Substitutions in a nanobody designed against a DUF86 domain-containing protein

The target was a bacterial DUF86 domain-containing protein.

Target sequence: MILLTKLDSLQRCLARIVSKIPPGVEMLQRDLDLQDIIALNLERAVQVCVDIAAHVVAEFNTPAPATMAEGFDRLQELGVIAEETALRMKNAVGFRNISVHEYQKIDWLIVYRIITEHLDDFKDFARQVLDWSNDGDRNA

Starting nanobody, numbered sequentially along the chain: EVQLVESGGGLVQTGDSLRLSCAASGSTSGIRRMAWFRQAPGKQRELVARVNRNGRAYYADFAKVRFTISRDTAKQTVYLQMSSLRPEDTAVYYCAVYRRKSPYWGQGTQVTVSS

Predicted structure:
């Protein structure tokens, strides 16, 4: 239940980004409203994925992840997500940290590449976690 | 309190097939998922495939075409059928089972694929 709510939130963030992708990076570089909408939803998408990772790790008798990136490493070690997915999600954390702390330094060419070429990374993560959640059988 | 015994590894040639087995014993009630991981020398252990009680499976991308995971719930045994083996598949293969909140790991079985 809580996991499905988080997955739904992620899908809404991704849908909002997709609906706002401009025809070219030049429009993104010029349009402050597009910048704000896309950066906010991309940041939220990353944060929701970090929250999902922490939620799933909490099902195990292990210490809570100390960093956002560690959550994805834990999921990889536990076999919830593939190694490449963990790497891609850690890269997304790196971007989120720039967008939160150094907004003036955001490279909108990189953002445009993320939103046009790498949103599938979030979908791949979600699919793997959903498959994990549906792996439980009822125990007697 | 769960014991895992892997078998079926060995030395084979490129293009060969192998079937790995892992039998779980001891306190096996409540095993939800079973999995195979592999670890090549100098690399991090990585998921190959996992399977639930219903037989629904998830595969890492490198395994989707060439490998098949299955389980026999009555015997609490998980299998990995590997075909079209390549030298890159050389690794120690580990069985894992997920019972309650703890994964349990086997000691591993070596698979070596010669060119």
């Amino acid at each position: 239940m809580i996991l499905l709510t988080k997955l739904d939130s992620l899908q809404r963030c991704l849908a909002r980004i997709v609906s706002k992708i401009p025809p070219g990076v030049e429009m993104l570089q010029r349009d402050l409203d597009l910048q704000d909408i896309i950066a906010l939803n991309l940041e939220r998408a990353v944060q929701v994925c970090v929250d999902i990772a922490a939620h799933v790790v909490a099902e195990f008798n292990t210490p809570a992840p100390a960093t956002m990136a560690e959550g994805f490493d834990r999921l990889q070690e536990l076999g919830v997500i593939a190694e490449e997915t963990a790497l891609r999600m850690k890269n997304a954390v790196g971007f989120r940290n720039i967008s939160v702390h150094e907004y003036q330094k955001i490279d909108w060419l990189i953002v445009y590449r993320i939103i046009t070429e790498h949103l599938d990374d979030f979908k791949d993560f979600a699919r793997q976690v959903l498959d994990w959640s549906n792996d439980g059988d009822r125990n007697a | 309190e769960v014991q895992l015994v892997e078998s079926g590894g060995g030395l084979v040639q490129t293009g060969d097939s192998l079937r790995l087995s892992c039998a779980a014993s001891g306190s096996t009630s409540g095993i939800r998922r079973m999995a195979w991981f592999r670890q090549a020398p100098g690399k991090q252990r990585e998921l190959v495939a996992r399977v639930n009680r219903n037989g629904r499976a998830y595969y890492a991308d490198f395994a989707k075409v060439r490998f098949t995971i299955s389980r026999d719930t009555a015997k609490q045994t998980v299998y990995l059928q590997m075909s079209s083996l390549r030298p890159e598949d050389t690794a120690v293969y580990y069985c894992a089972v997920y019972r309650r909140k703890s994964p349990y790991w086997g000691q591993g079985t070596q698979v070596t694929v010669s060119s």

All structures and effects on binding were computational predictions, not measurements.

In the first step, R53H in CDR2 left predicted affinity below that of the starting design, which remained the baseline. Arg53 had grazed target Asp137, and histidine only brushed target Asp135 and Asp137. Losing a positive charge beside these acidic residues may have been the cost.

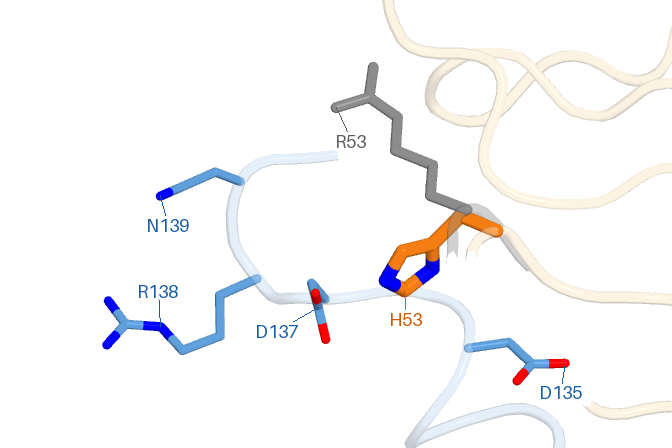
R53H near target Asp135 and Asp137, with the old side chain gray, the new one orange and target residues blue. Here and below, any dashes link polar atoms that lie close in one sampled model; the discussion ignores those that don't recur across predictions.

In silico, K101H in CDR3 lowered affinity sharply and was rejected. Lys101 had lain against target Glu59, Phe60 and Asn61, whereas the histidine variant could not be placed reliably. A rigid ring may have fitted this helix end and loop less well than a flexible chain.

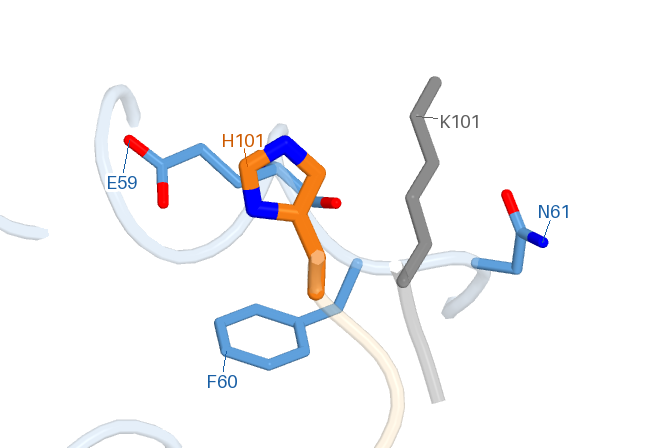
K101H overlaid on the earlier pose, beside target Glu59, Phe60 and Asn61.

For the K101D variant, predicted affinity rose, and it became the baseline. The shorter aspartate only skimmed target Glu59 and Phe60. Binder Tyr98 gained contact with target Phe60, but binder Arg50 lost its hydrogen bonds to the backbone of target Val80 and Gln128, and binder Arg56 lost its salt bridge to target Asp131. These contacts did not readily explain the gain.

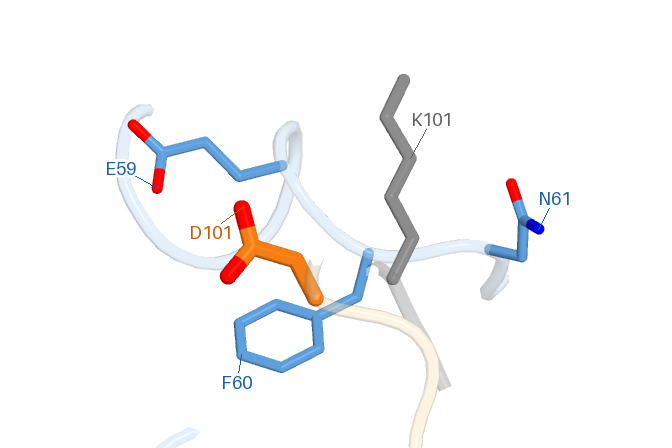
K101D beside target Glu59, Phe60 and Asn61.

The R33Y variant, altered in CDR1, was predicted to bind far less tightly than the baseline and was dropped. Arg33 had rested against target Trp132 and Asp135 while hydrogen-bonding to the Trp132 backbone. With tyrosine, the binding mode became uncertain. A neutral ring was probably a poor replacement for a flexible, positive donor at this acidic helix end.

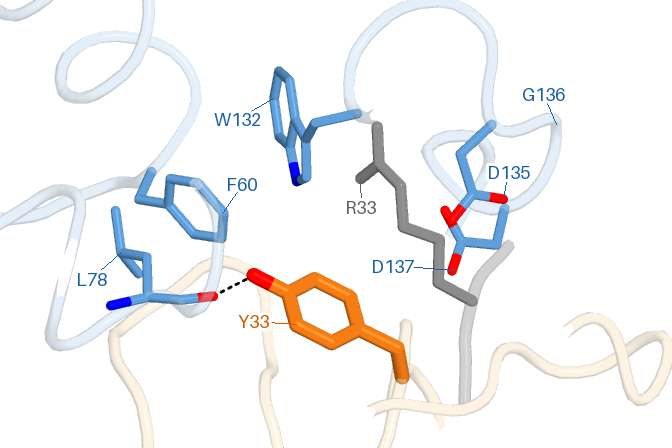
R33Y with target Phe60, Leu78, Trp132 and Asp135.

With Y98S in CDR3, computed binding was greatly diminished, so tyrosine stayed. Tyr98 had contacted target Phe60 and Trp132 and hydrogen-bonded to the backbone of target Leu78. The serine variant gave no dependable complex. Serine retained a hydroxyl but presumably lacked the reach and bulk to serve this hydrophobic patch.

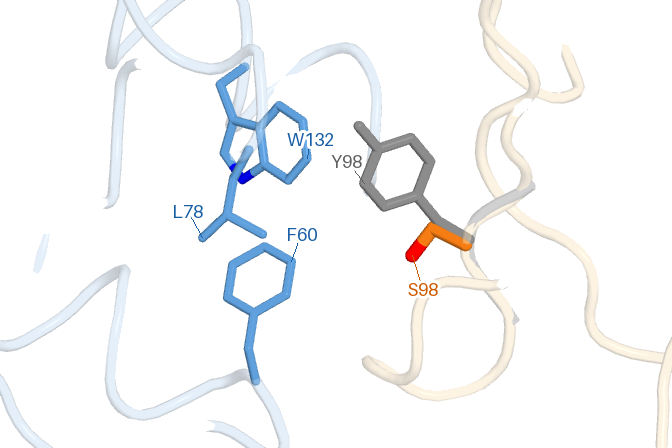
Y98S overlaid on the earlier pose, with target Phe60, Leu78 and Trp132.

Predicted affinity after R32K and R33I together stood far below the baseline, and neither was kept. In CDR1, Arg32 had only fringed target Gly136 and Asp137, while Arg33 had engaged target Trp132 and Asp135. The variant's position on the target was unresolved. Isoleucine's side chain cannot donate a hydrogen bond, although this step alone could not apportion the loss.

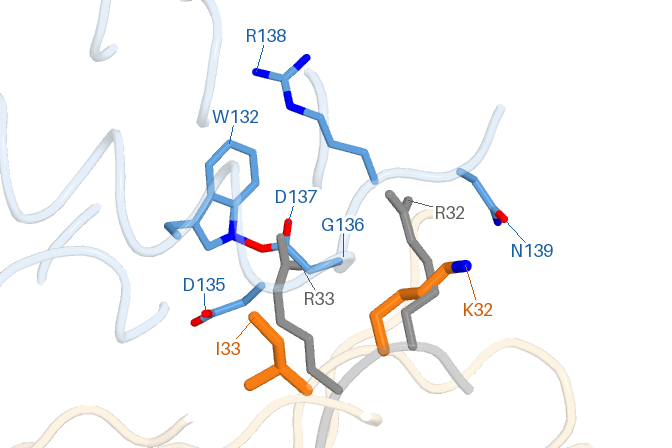
R32K and R33I near target Trp132, Asp135, Gly136 and Asp137.

In the model, combining R50N and Y58H in CDR2 reduced affinity severely, and the pair was discarded. Arg50 had hydrogen-bonded to the backbone of target Gly79, lain against target Trp132 and formed a salt bridge with target Asp135. Tyr58 had contacted target Asp131. No convincing arrangement emerged for the variant. Asparagine lacks arginine's length and charge, but the histidine may also have contributed.

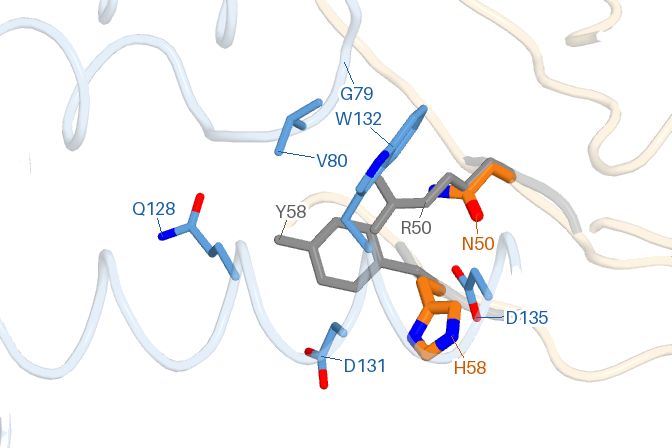
R50N and Y58H overlaid on the earlier pose, with target Gly79, Asp131, Trp132 and Asp135.

For R32K alone, computed affinity fell, and Arg32 was retained. Lysine preserved the charge but made no consistent contact in place of arginine's light touch on target Gly136 and Asp137. Binder Tyr58 gained packing and a hydrogen bond with target Gln128, while binder Tyr98 lost contact with target Phe60. The milder outcome suggested that R33I had contributed substantially to the earlier paired loss.

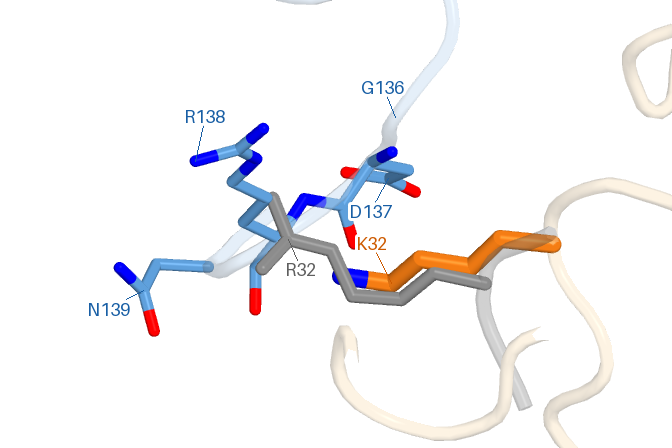
R32K near target Gly136 and Asp137.

The R56L variant, altered in CDR2, was expected to bind more tightly and became the baseline. Arg56, no longer in its original salt bridge, had made only marginal contact with target Asn134 and Asp135. Leucine settled against Asp135. A compact side chain that packed was apparently worth more than an unpaired charge, even on an acidic surface.

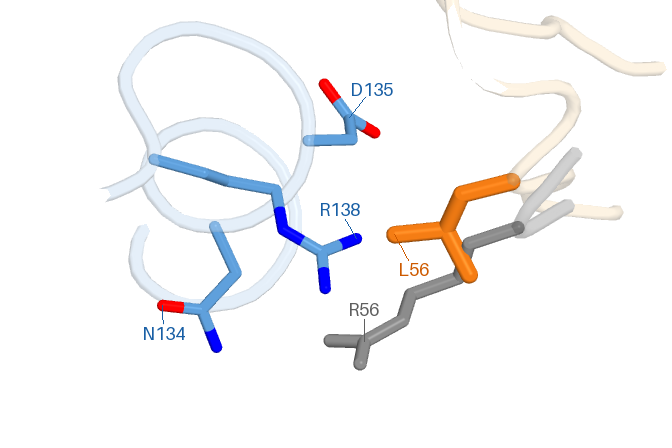
R56L beside target Asn134 and Asp135.

D101Y greatly weakened modelled binding and was rejected. Asp101 in this baseline had lain against target Phe60, with a backbone-to-backbone hydrogen bond to target Asn61. The tyrosine variant could not be positioned with confidence. As with histidine, a ring may have hindered the close approach of CDR3 to this loop.

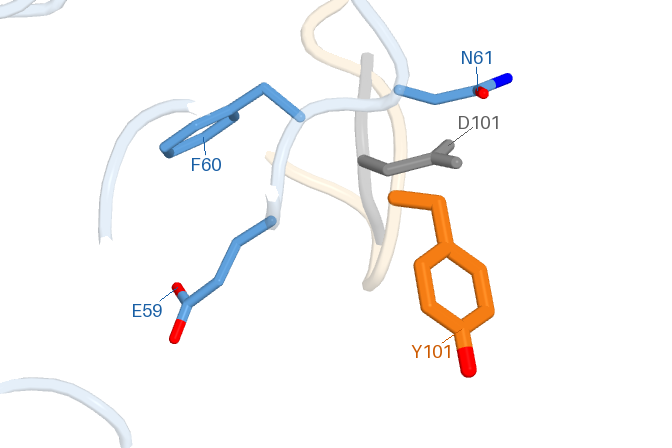
D101Y beside target Glu59, Phe60 and Asn61.

Predicted affinity after R33A lay far below the baseline, so arginine remained. Arg33 had combined its packing and backbone hydrogen bond at target Trp132 with a salt bridge to target Asp135. With alanine, no trustworthy complex was obtained. Since shortening the side chain was also damaging, tyrosine's bulk was unlikely to be the whole earlier problem; arginine's polar contacts themselves appeared important.

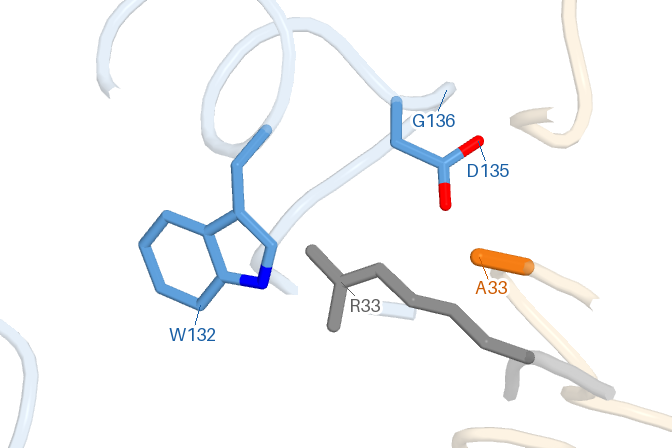
R33A with target Trp132, Asp135 and Gly136.

In silico, R50Y cut affinity steeply and was not carried forward. Arg50 had linked the backbone of target Gly79 to target Trp132 and Asp135, forming a salt bridge with the latter. The variant's placement was unreliable. Tyrosine could in principle stack against tryptophan, but it offers neither a positive charge nor arginine's spread of hydrogen-bond donors.

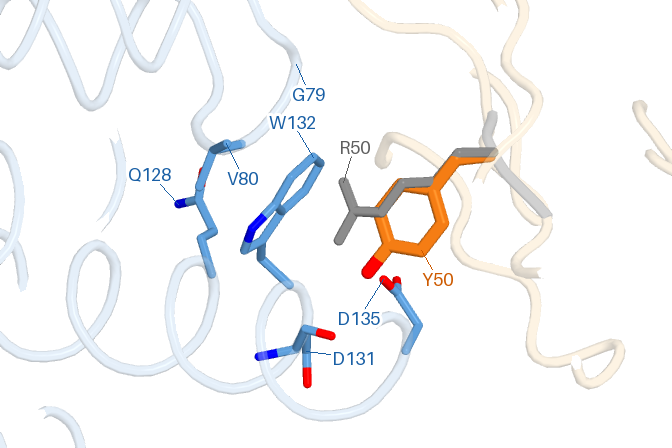
R50Y overlaid on the earlier pose, with target Gly79, Trp132 and Asp135.

For the variant carrying R33T and Y58L, predicted affinity fell, and the baseline was unchanged. The nanobody shifted on the target. Thr33 still contacted target Trp132 and hydrogen-bonded to target Asp135 in place of the salt bridge, while Leu58 met target Ile81 and Gln128 instead of Asp131. Binder Arg50 also lost its salt bridge to Asp135 but regained hydrogen bonds to the backbone of target Val80 and Gln128. Binder Arg53 gained a backbone hydrogen bond to Asp135, and framework Phe37 and Arg45 lost contact with target Leu78 and Gln76, respectively. The new interactions seemingly fell short of those lost, though neither substitution could be singled out.

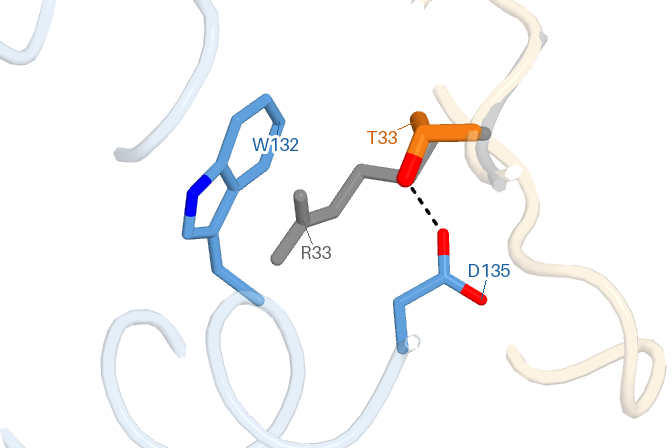
R33T with target Trp132 and Asp135, the old binder overlaid on the new pose.

The Y98L variant was predicted to bind less tightly and was set aside. Leucine maintained contact with target Trp132 but lost tyrosine's contact with target Phe60 and its hydrogen bond to the backbone of target Leu78. Binder Pro103 also lost contact with Phe60, while binder Arg53 gained a salt bridge to target Asp137. Leucine's smaller penalty than serine's suggested that hydrophobic bulk supplied part of tyrosine's value, and the ring and hydroxyl the rest.

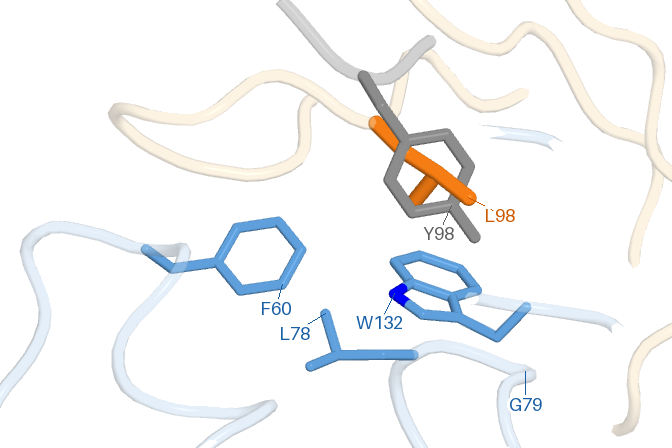
Y98L with target Phe60, Leu78 and Trp132.

With D101K and P103I together in CDR3, computed binding was greatly enhanced, and this variant became the baseline. The restored lysine kept the backbone hydrogen bond to target Asn61 and extended packing from target Phe60 to Glu59 and Asn61. Pro103 had lain against target Phe60 and Leu78, whereas isoleucine merely grazed Leu78. Because aspartate had earlier outperformed lysine, the preference at position 101 seemed to depend on context. Removing the rigid proline may have let the loop seat differently, but neither substitution was tested alone on this baseline.

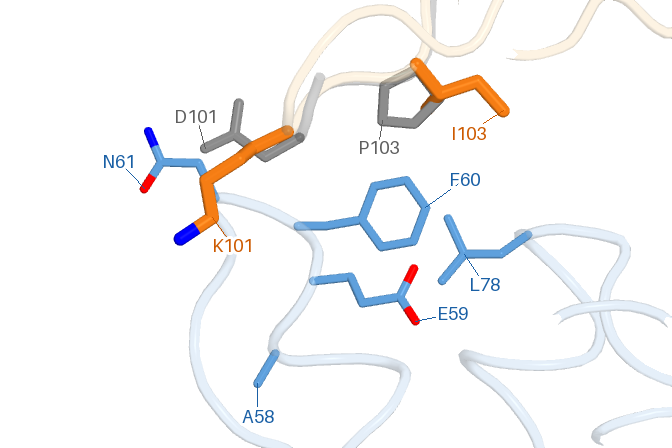
D101K and P103I with target Glu59, Phe60, Asn61 and Leu78.

Predicted affinity after R50K and L56P stood far below the baseline, and both were rejected. Arg50 had engaged target Gly79, Trp132 and Asp135, and Leu56 had rested against Asp135. The variant yielded no well-defined binding mode. Lysine keeps the charge without arginine's flat guanidinium group, and proline could have distorted CDR2, so either might have been responsible.

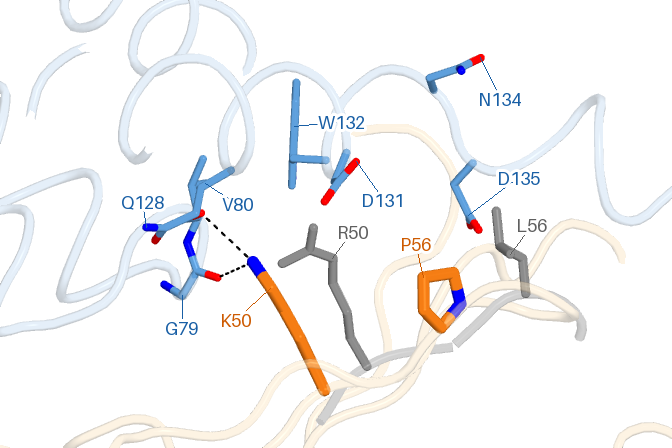
R50K and L56P with target Gly79, Trp132 and Asp135.

In the model, R33N with K101Y lowered affinity drastically, leaving the baseline in place. Arg33 had engaged target Trp132 and Asp135, and Lys101 had run along target Glu59, Phe60 and Asn61. The complex could not be predicted reliably. The result agreed with earlier losses on replacing Arg33 or placing a ring at position 101, without separating the two.

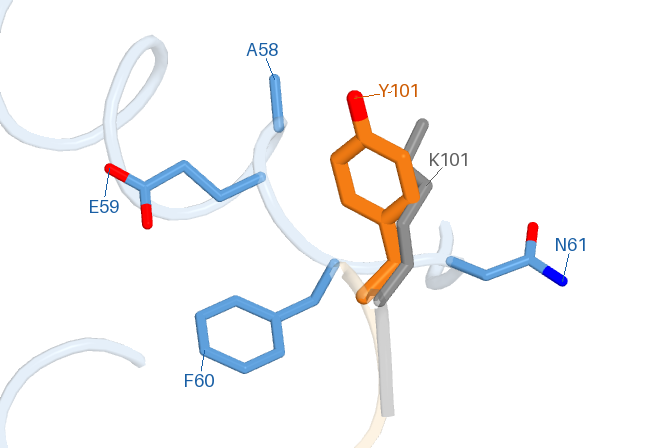
K101Y overlaid on the earlier pose, with target Glu59, Phe60 and Asn61.

The best design was the baseline established by D101K and P103I. With Lys101 restored, it differed from the start only by R56L and P103I. Its interface was modelled with confidence, and its predicted binding was far stronger than that of the starting nanobody.

Final sequence: EVQLVESGGGLVQTGDSLRLSCAASGSTSGIRRMAWFRQAPGKQRELVARVNRNGLAYYADFAKVRFTISRDTAKQTVYLQMSSLRPEDTAVYYCAVYRRKSIYWGQGTQVTVSS

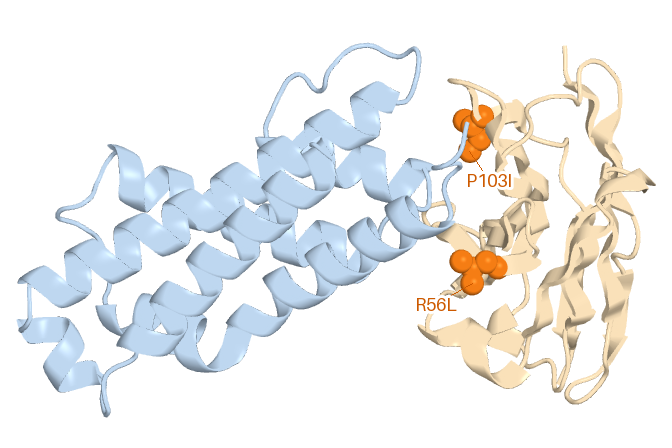
The final complex, with the target pale blue, the binder pale orange and side chains differing from the start as orange spheres.

The predictions favored a binder that engaged target Trp132 and Asp135 through Arg33 and Arg50, each supplying packing, a hydrogen bond to the target backbone and a salt bridge. They also favored Tyr98, whose ring spanned target Phe60 and Trp132 while the residue hydrogen-bonded to the Leu78 backbone. Every variant replacing one of these binder residues fared worse. At the acidic edge, leucine was preferred at binder position 56 and arginine at 32 and 53. Binder Tyr58, changed only in pairs, contacted target Asp131, while framework Phe37 and Leu47 covered target Gly79.

Along target Glu59, Phe60 and Asn61, the predictions favored a side chain without a ring at binder position 101, with the best result from lysine accompanied by Ile103. They argued against histidine or tyrosine at 101, against shrinking Tyr98, and above all against giving up Arg33 or Arg50.